# Side-chain substitutions in a minibinder against a bacterial thioredoxin-like protein

The target, a bacterial thioredoxin-like fold domain-containing protein: MKSVLMFMMPTCPYCQQAFNWMDELKKENSKFSDVEMKIIDETVHPDIADRYDYYYVPTYYVDGVKVHEGVASKEIVKNVYETALK

The starting design, a 70-residue minibinder: QMSEPSARRLIYRGVQAMQHGESHDYPVRMLRRNRDVARKVFAEVRREEAGDPEFLAALDRLFEIVESNQ

A model of the two together, with the target as the first chain:
């Protein structure tokens, strides 16, 4: 099982949408709750965020490889979870 | 003090917001609070994106807004 790193900002409405989809997807498939999702607030941890090459939030990395950057969708977030489970 | 990568993220977000008719208020506020690093990174981004005139037009507009203090 791969680990997921998500960069976000609390004030970003696109990040809030992504969190809502993450919650829905975990309710629909309990295996998604087994994925280690590390959530990094870039405003609190800029030192961590500065090590990664992204500009837009939300951004997801799976095992250090960027799989999505920017405005998401439920299908995109589902694919992040499915990638981590492979 | 805001880091250069953090200022860079805000600059790209501000440009994207302007190009898509979205609010750029947050990037502008944060860049205004951090003018020394913002000016340096604006200059760096302008050089890097020299081949993209539409991006540069939005970038220069964002810079003008940040510098206007209003």

The target site combined two acids, Glu42 and Asp50, an aromatic loop carrying Tyr54, Tyr55 and Tyr56, and a largely nonpolar stretch including Met9, Cys12, Pro13 and Tyr14. The binder faced it mainly with helix 1.

All structures and outcomes here were computed, not measured. Each mutant was made from, and compared with, the best design so far, called the working design.

## Arginine 9 to isoleucine

Judged against the working design, arginine 9 to isoleucine diminished predicted binding. In helix 1, Arg9 had formed salt bridges with target Glu42 and Asp50 and lain against Ala49, Tyr54 and Tyr55. The mutant could not be placed reliably, perhaps because a short, uncharged side chain cannot pair with either acid.

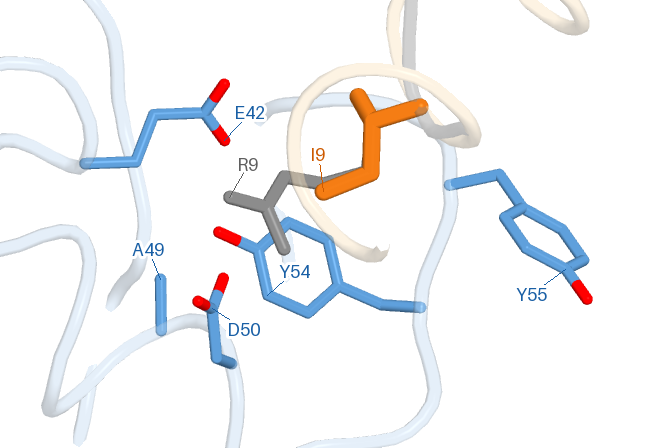
Arginine 9 (gray) to isoleucine (orange), overlaid on the earlier pose, with target Glu42, Ala49, Asp50, Tyr54 and Tyr55 in blue. Each close-up shows one of several predicted models, with close polar atoms joined by dashes; the description keeps to bonds found in a majority of the models.

## Arginine 13 to glutamine

Put simply, arginine 13 to glutamine was predicted to make the binder stick more tightly. This helix 1 position traded its salt bridge with target Glu42 for a hydrogen bond and kept its bond to the target's Tyr55 backbone. Binder His20 also gained a hydrogen bond to target Tyr14, and binder Tyr26 met target Thr43. The shorter amide may have let the binder settle better. Gln13 was carried forward.

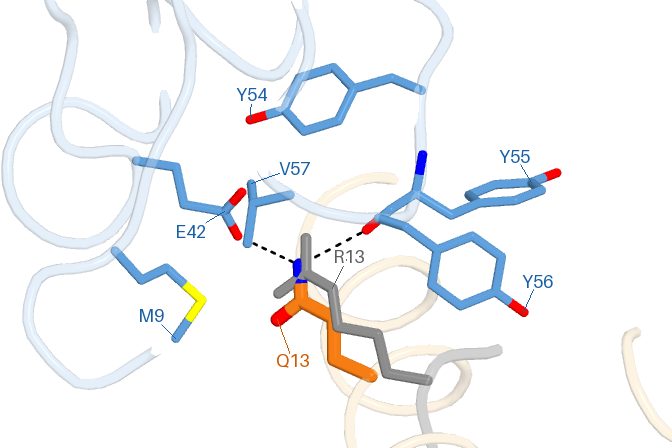
Arginine 13 to glutamine, with target Met9, Glu42 and Tyr54 through Val57.

## Tyrosine 12 to isoleucine

The takeaway for tyrosine 12 to isoleucine was that modelled binding deteriorated sharply. From helix 1, Tyr12 had rested against target Tyr55 and Tyr56, whereas the mutant had no dependable pose. A branched aliphatic group was probably a poor replacement for a flat ring beside those tyrosines.

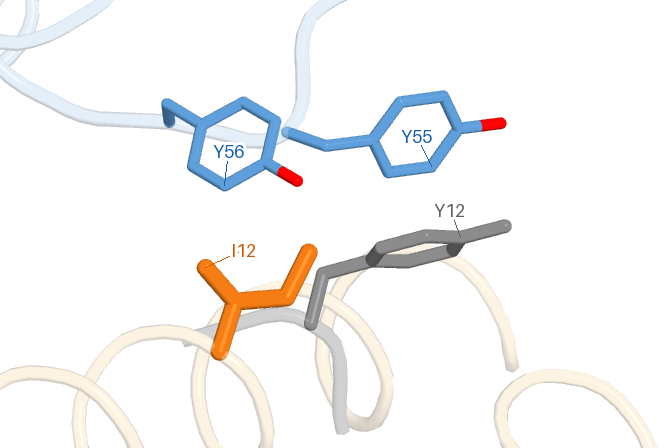
Tyrosine 12 to isoleucine, with target Tyr55 and Tyr56.

## Serine 6 to tyrosine

As for serine 6 to tyrosine, the mutant was predicted to bind more loosely. Ser6, in helix 1, had hydrogen-bonded to target Asp50, while tyrosine leaned on target Pro46 instead. The new packing apparently did not repay the loss of a small hydroxyl-bearing side chain beside the carboxylate.

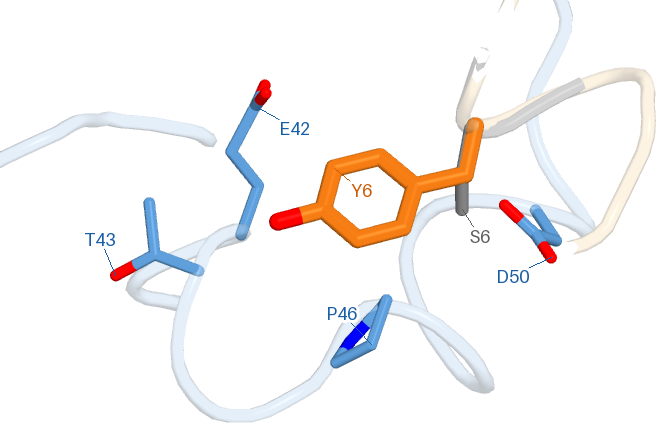
Serine 6 to tyrosine, with target Glu42, Thr43, Pro46 and Asp50.

## Phenylalanine 55 to tyrosine

With binder phenylalanine 55 changed to tyrosine, computed affinity moved downward. This helix 4 position only grazed target Tyr56, with or without the added hydroxyl, so the contacts did not explain the decline.

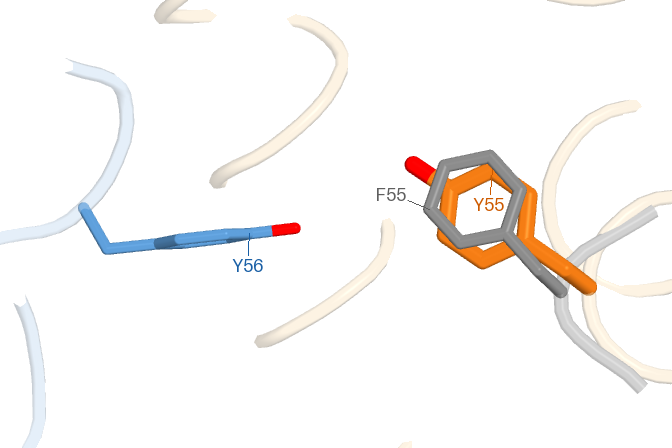
Binder phenylalanine 55 to tyrosine, with target Tyr56.

## Arginine 9 to methionine, glutamine 13 to tyrosine, tyrosine 26 to glutamine

Judged against the working design, arginine 9 to methionine, glutamine 13 to tyrosine and tyrosine 26 to glutamine together greatly diminished predicted binding. Arg9 had paired with both target acids, Gln13 had bonded to target Glu42 and the Tyr55 backbone, and Tyr26, in helix 2, had covered target Met9 and Thr43. No trustworthy pose remained. Losing the positive charge plausibly contributed, but the three effects could not be separated.

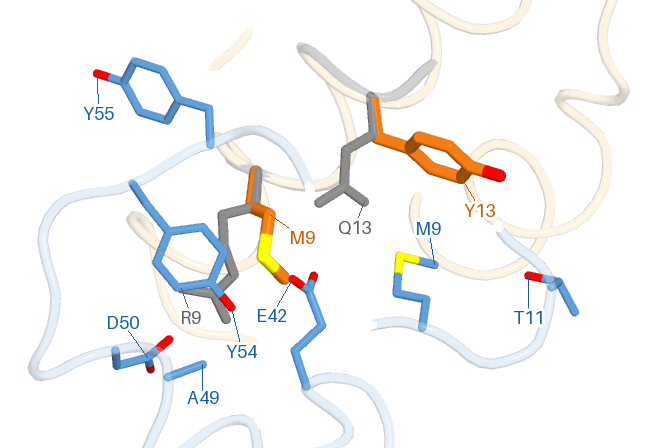
Arginine 9 to methionine and glutamine 13 to tyrosine, overlaid on the earlier pose, with target residues including Met9, Glu42, Asp50 and Tyr55.

## Alanine 17 to phenylalanine

In plain terms, alanine 17 to phenylalanine was predicted to make the binder stick far more tightly. Ala17, in helix 1, had made no consistent contact. The phenyl ring reached target Cys12 and Tyr14, and binder Gln16 also came against that tyrosine. The ring probably buried nonpolar surface that a methyl group could not reach. Phe17 joined Gln13 in the working design.

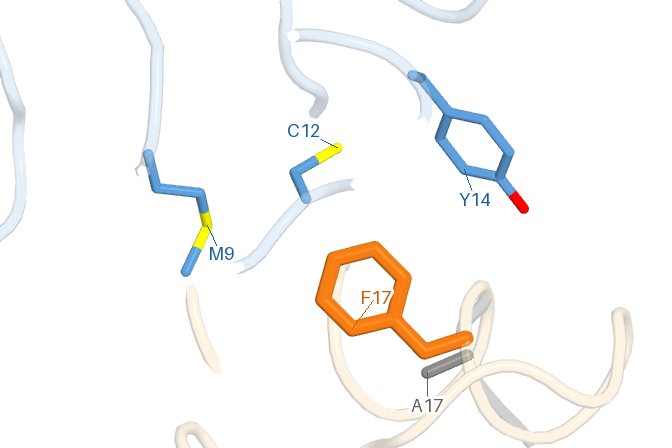
Alanine 17 to phenylalanine, with target Met9, Cys12 and Tyr14.

## Tyrosine 12 to histidine, glutamate 22 to valine, leucine 56 to alanine

The takeaway for tyrosine 12 to histidine, glutamate 22 to valine and leucine 56 to alanine was that predicted binding held roughly steady. His12 kept a ring against target Tyr55 and Tyr56, and Val22, in a binder loop, touched target Pro13 as glutamate had. Binder position 56, in helix 4, made no lasting contact in either form. Although binder Gln16 lost touch with target Tyr14, the interface was largely preserved. The substitutions were not kept.

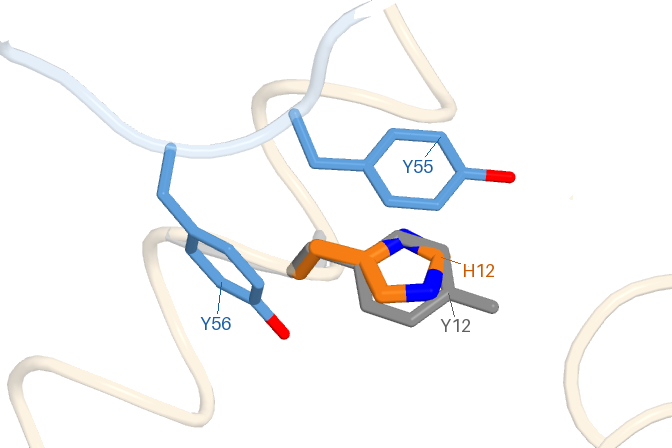
Tyrosine 12 to histidine, with target Tyr55 and Tyr56.

## Tyrosine 12 to histidine, glutamate 22 to leucine, proline 27 to glutamate

As for tyrosine 12 to histidine, glutamate 22 to leucine and proline 27 to glutamate, this mutant was predicted to bind more tightly. His12 retained the packing against target Tyr55 and Tyr56 and added a hydrogen bond to the latter. Leu22 reached target Tyr14 as well as Pro13. In helix 2, Glu27 brushed target Met9 and Thr11, where proline had made no regular contact. Target Tyr14 also gained packing from binder His20 while losing it from binder Gln16.

Better coverage of that tyrosine and the new hydrogen bond may both have helped, but no substitution could take sole credit. All three were carried forward.

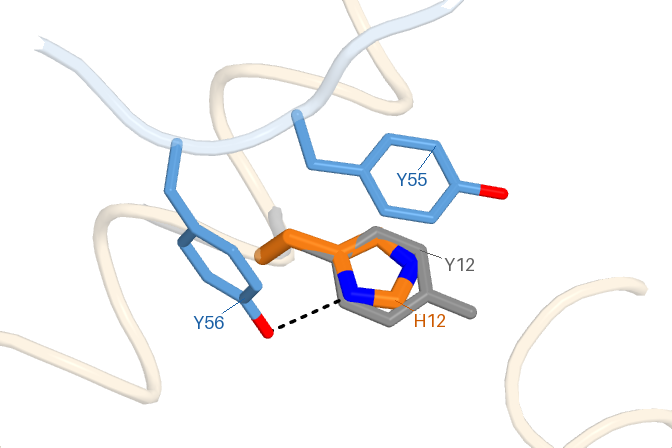
Tyrosine 12 to histidine, beside target Tyr55 and Tyr56.

## Leucine 22 to alanine

Under leucine 22 to alanine, predicted affinity fell. Leucine had covered target Pro13 and Tyr14, while alanine scarcely reached the proline. Binder His20 also lost both its hydrogen bond and its packing with target Tyr14. This suggested that leucine supplied useful nonpolar bulk and helped position its neighbour.

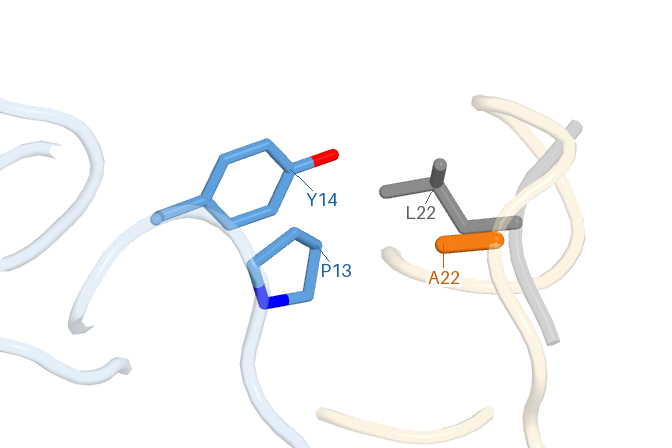
Leucine 22 to alanine, with target Pro13 and Tyr14.

## Proline 5 to glutamate, leucine 22 to alanine, glutamate 27 to proline

Compared with the working design, proline 5 to glutamate, leucine 22 to alanine and glutamate 27 to proline conferred much weaker modelled binding. Glu5, in helix 1, lay against target Asp50 as proline had. Ala22 contacted target Pro13 but not Tyr14, and Pro27 gave up the faint contacts with target Met9 and Thr11. Binder Arg9 gained packing against target Tyr55, while binder Gln13 lost its bond to that residue's backbone. The drop exceeded that for Ala22 alone, possibly through repulsion between Glu5 and target Asp50, though Glu5 was never tested separately.

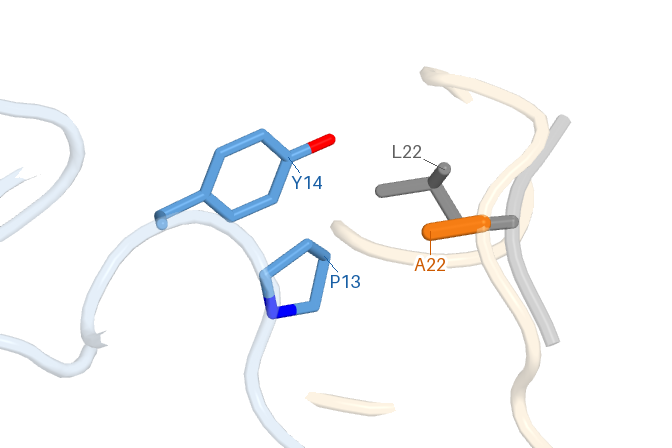
Leucine 22 to alanine, beside target Pro13 and Tyr14.

## Glutamate 27 to threonine

Put simply, glutamate 27 to threonine was predicted to leave the binder sticking about as before. Threonine dropped the glancing contacts with target Met9 and Thr11, suggesting that they mattered little. Binder Gln13 exchanged its contacts with target Met9, Glu42 and the Tyr55 backbone for packing against target Tyr56 and a hydrogen bond to the Val57 backbone, which may have compensated. Glu27 stayed.

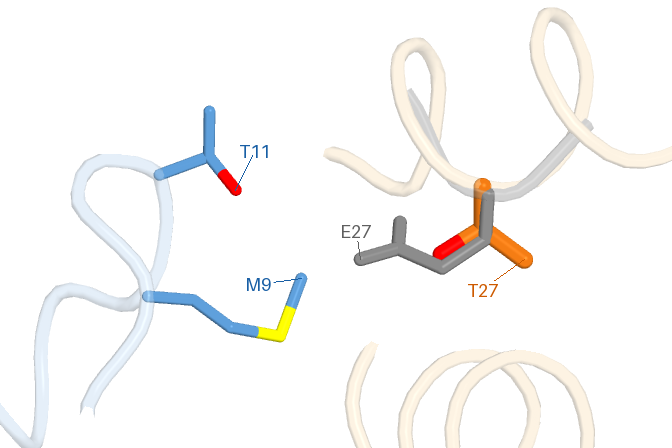
Glutamate 27 to threonine, with target Met9 and Thr11.

## Arginine 9 to lysine

The upshot of arginine 9 to lysine was that computed binding deteriorated severely. Arginine had bridged target Glu42 and Asp50 while resting on Ala49 and Tyr54, but the lysine mutant found no convincing pose. Positive charge alone therefore seemed insufficient. Arginine's broad guanidinium group can donate hydrogen bonds from several nitrogens, and probably spanned the two acids better than a single amine could.

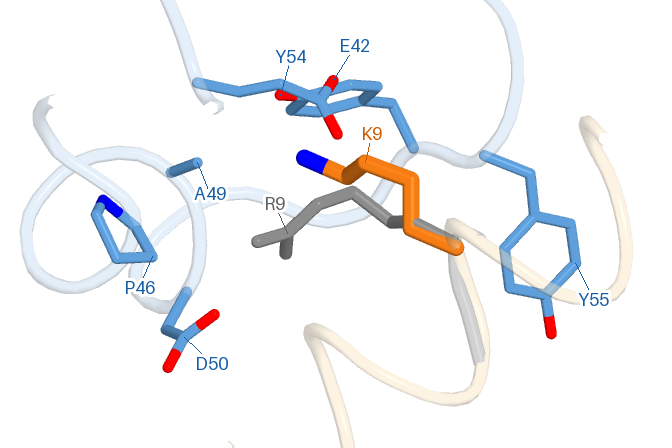
Arginine 9 to lysine, overlaid on the earlier pose, with target residues including Glu42, Ala49, Asp50 and Tyr54.

## Proline 5 to asparagine, arginine 8 to valine, arginine 9 to lysine

Turning to proline 5 to asparagine, arginine 8 to valine and arginine 9 to lysine, the mutant was expected to bind far more loosely. In helix 1, Pro5 had touched target Asp50, Arg8 had lain along target Tyr55, and Arg9 had held both acids. The mutant's placement was uncertain. Lys9 alone had already caused a large predicted loss, so little could be learned about the other two substitutions.

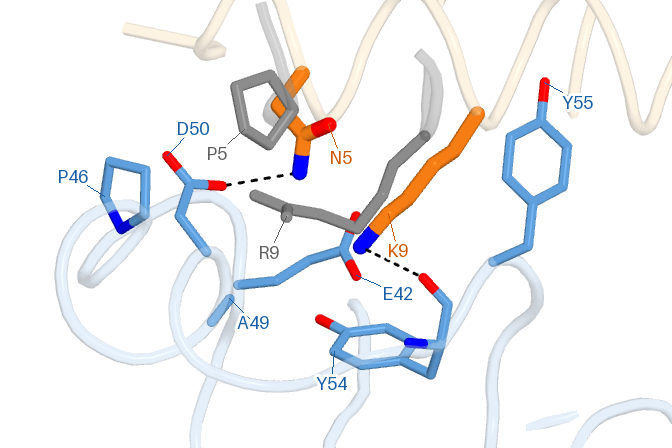
Arginine 9 to lysine and proline 5 to asparagine, with target residues including Glu42, Asp50 and Tyr55.

## Arginine 9 to valine

Under arginine 9 to valine, modelled affinity moved steeply downward. No reliable pose replaced the one with salt bridges to target Glu42 and Asp50. Like isoleucine, valine lacks arginine's reach and hydrogen-bond donors, which probably left both acids without this partner.

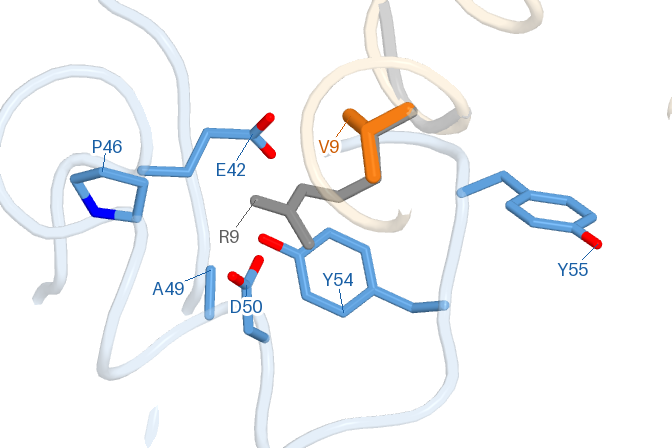
Arginine 9 to valine, overlaid on the earlier pose, with target residues including Glu42, Asp50 and Tyr54.

## Serine 6 to isoleucine

Judged against the working design, serine 6 to isoleucine greatly diminished predicted binding. The hydroxyl that had bonded to target Asp50 was gone, and the binder could not be positioned with confidence. As with tyrosine here, a bulkier, more hydrophobic group appeared ill suited to this spot beside an acid.

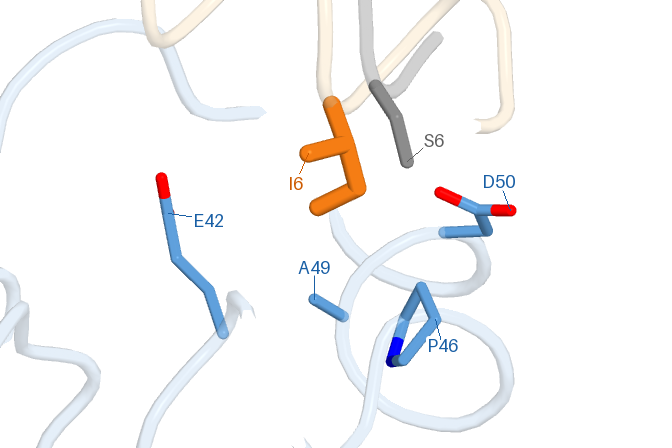
Serine 6 to isoleucine, with target Glu42, Pro46, Ala49 and Asp50.

## Arginine 8 to tyrosine, glutamine 16 to methionine, leucine 22 to phenylalanine

In short, arginine 8 to tyrosine, glutamine 16 to methionine and leucine 22 to phenylalanine were predicted to make the binder stick much less tightly. Tyr8 still met target Tyr55, Met16 in helix 1 touched target Tyr14 in addition to Tyr56, and Phe22 still covered target Pro13 and Tyr14. Binder Arg9 gained contact with target Tyr55. However, binder His12 lost its hydrogen bond to target Tyr56, and binder Phe17 parted from target Tyr14. Crowding around Tyr14 was one possible cause, although no single substitution could be blamed.

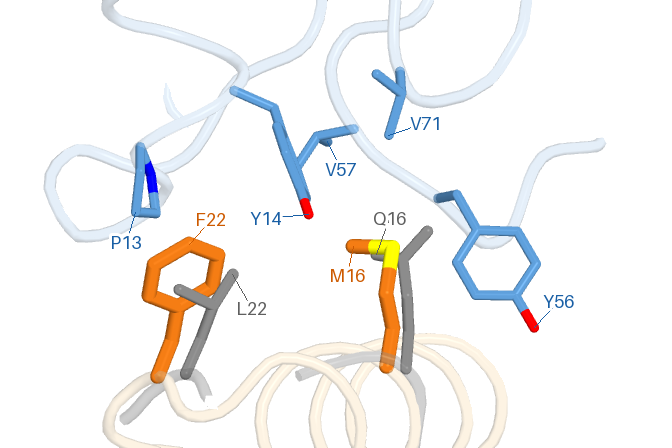
Glutamine 16 to methionine and leucine 22 to phenylalanine, with target Pro13, Tyr14, Tyr56, Val57 and Val71.

## The final design

The best design carried tyrosine 12 to histidine, arginine 13 to glutamine, alanine 17 to phenylalanine, glutamate 22 to leucine and proline 27 to glutamate. It was predicted to bind far better than the start, with a confidently modelled interface.

Its sequence: QMSEPSARRLIHQGVQFMQHGLSHDYEVRMLRRNRDVARKVFAEVRREEAGDPEFLAALDRLFEIVESNQ

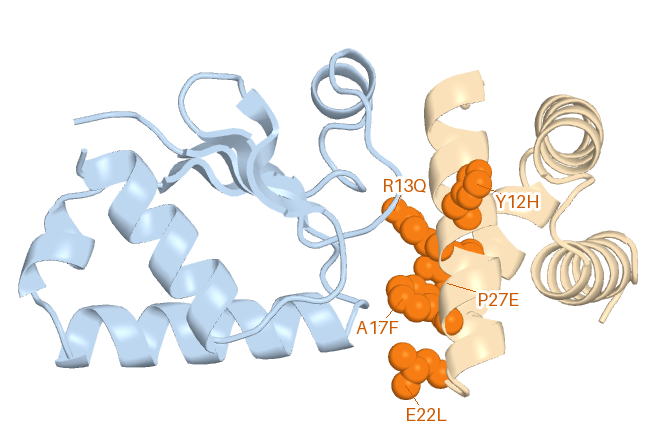
The final complex, with the target pale blue, the binder pale orange and side chains differing from the start as orange spheres.

## What this target wanted from a binder

Facing the target's acids, the predictions favored arginine at binder position 9, bridging Glu42 and Asp50, and serine at position 6, bonding to Asp50. At binder position 13 they preferred neutral glutamine to arginine, so a salt bridge was not always the better choice.

Against target Tyr55 and Tyr56, they favored a flat ring, histidine or tyrosine, at binder position 12. Around target Cys12, Pro13 and Tyr14, they favored nonpolar bulk from binder Phe17 and Leu22, supported by His20. Binder Ser3, Pro5, Arg8, Gln16 and Tyr26 completed the interface but were never varied alone, while position 27 accepted glutamate or threonine.

The predictions argued against replacing binder Arg9, even with lysine, and against bulk at position 6, isoleucine at 12, alanine at 22 or tyrosine at 55. The broader lesson they suggested was to add nonpolar contact where a side chain fell short of the target, while preserving the interactions around it.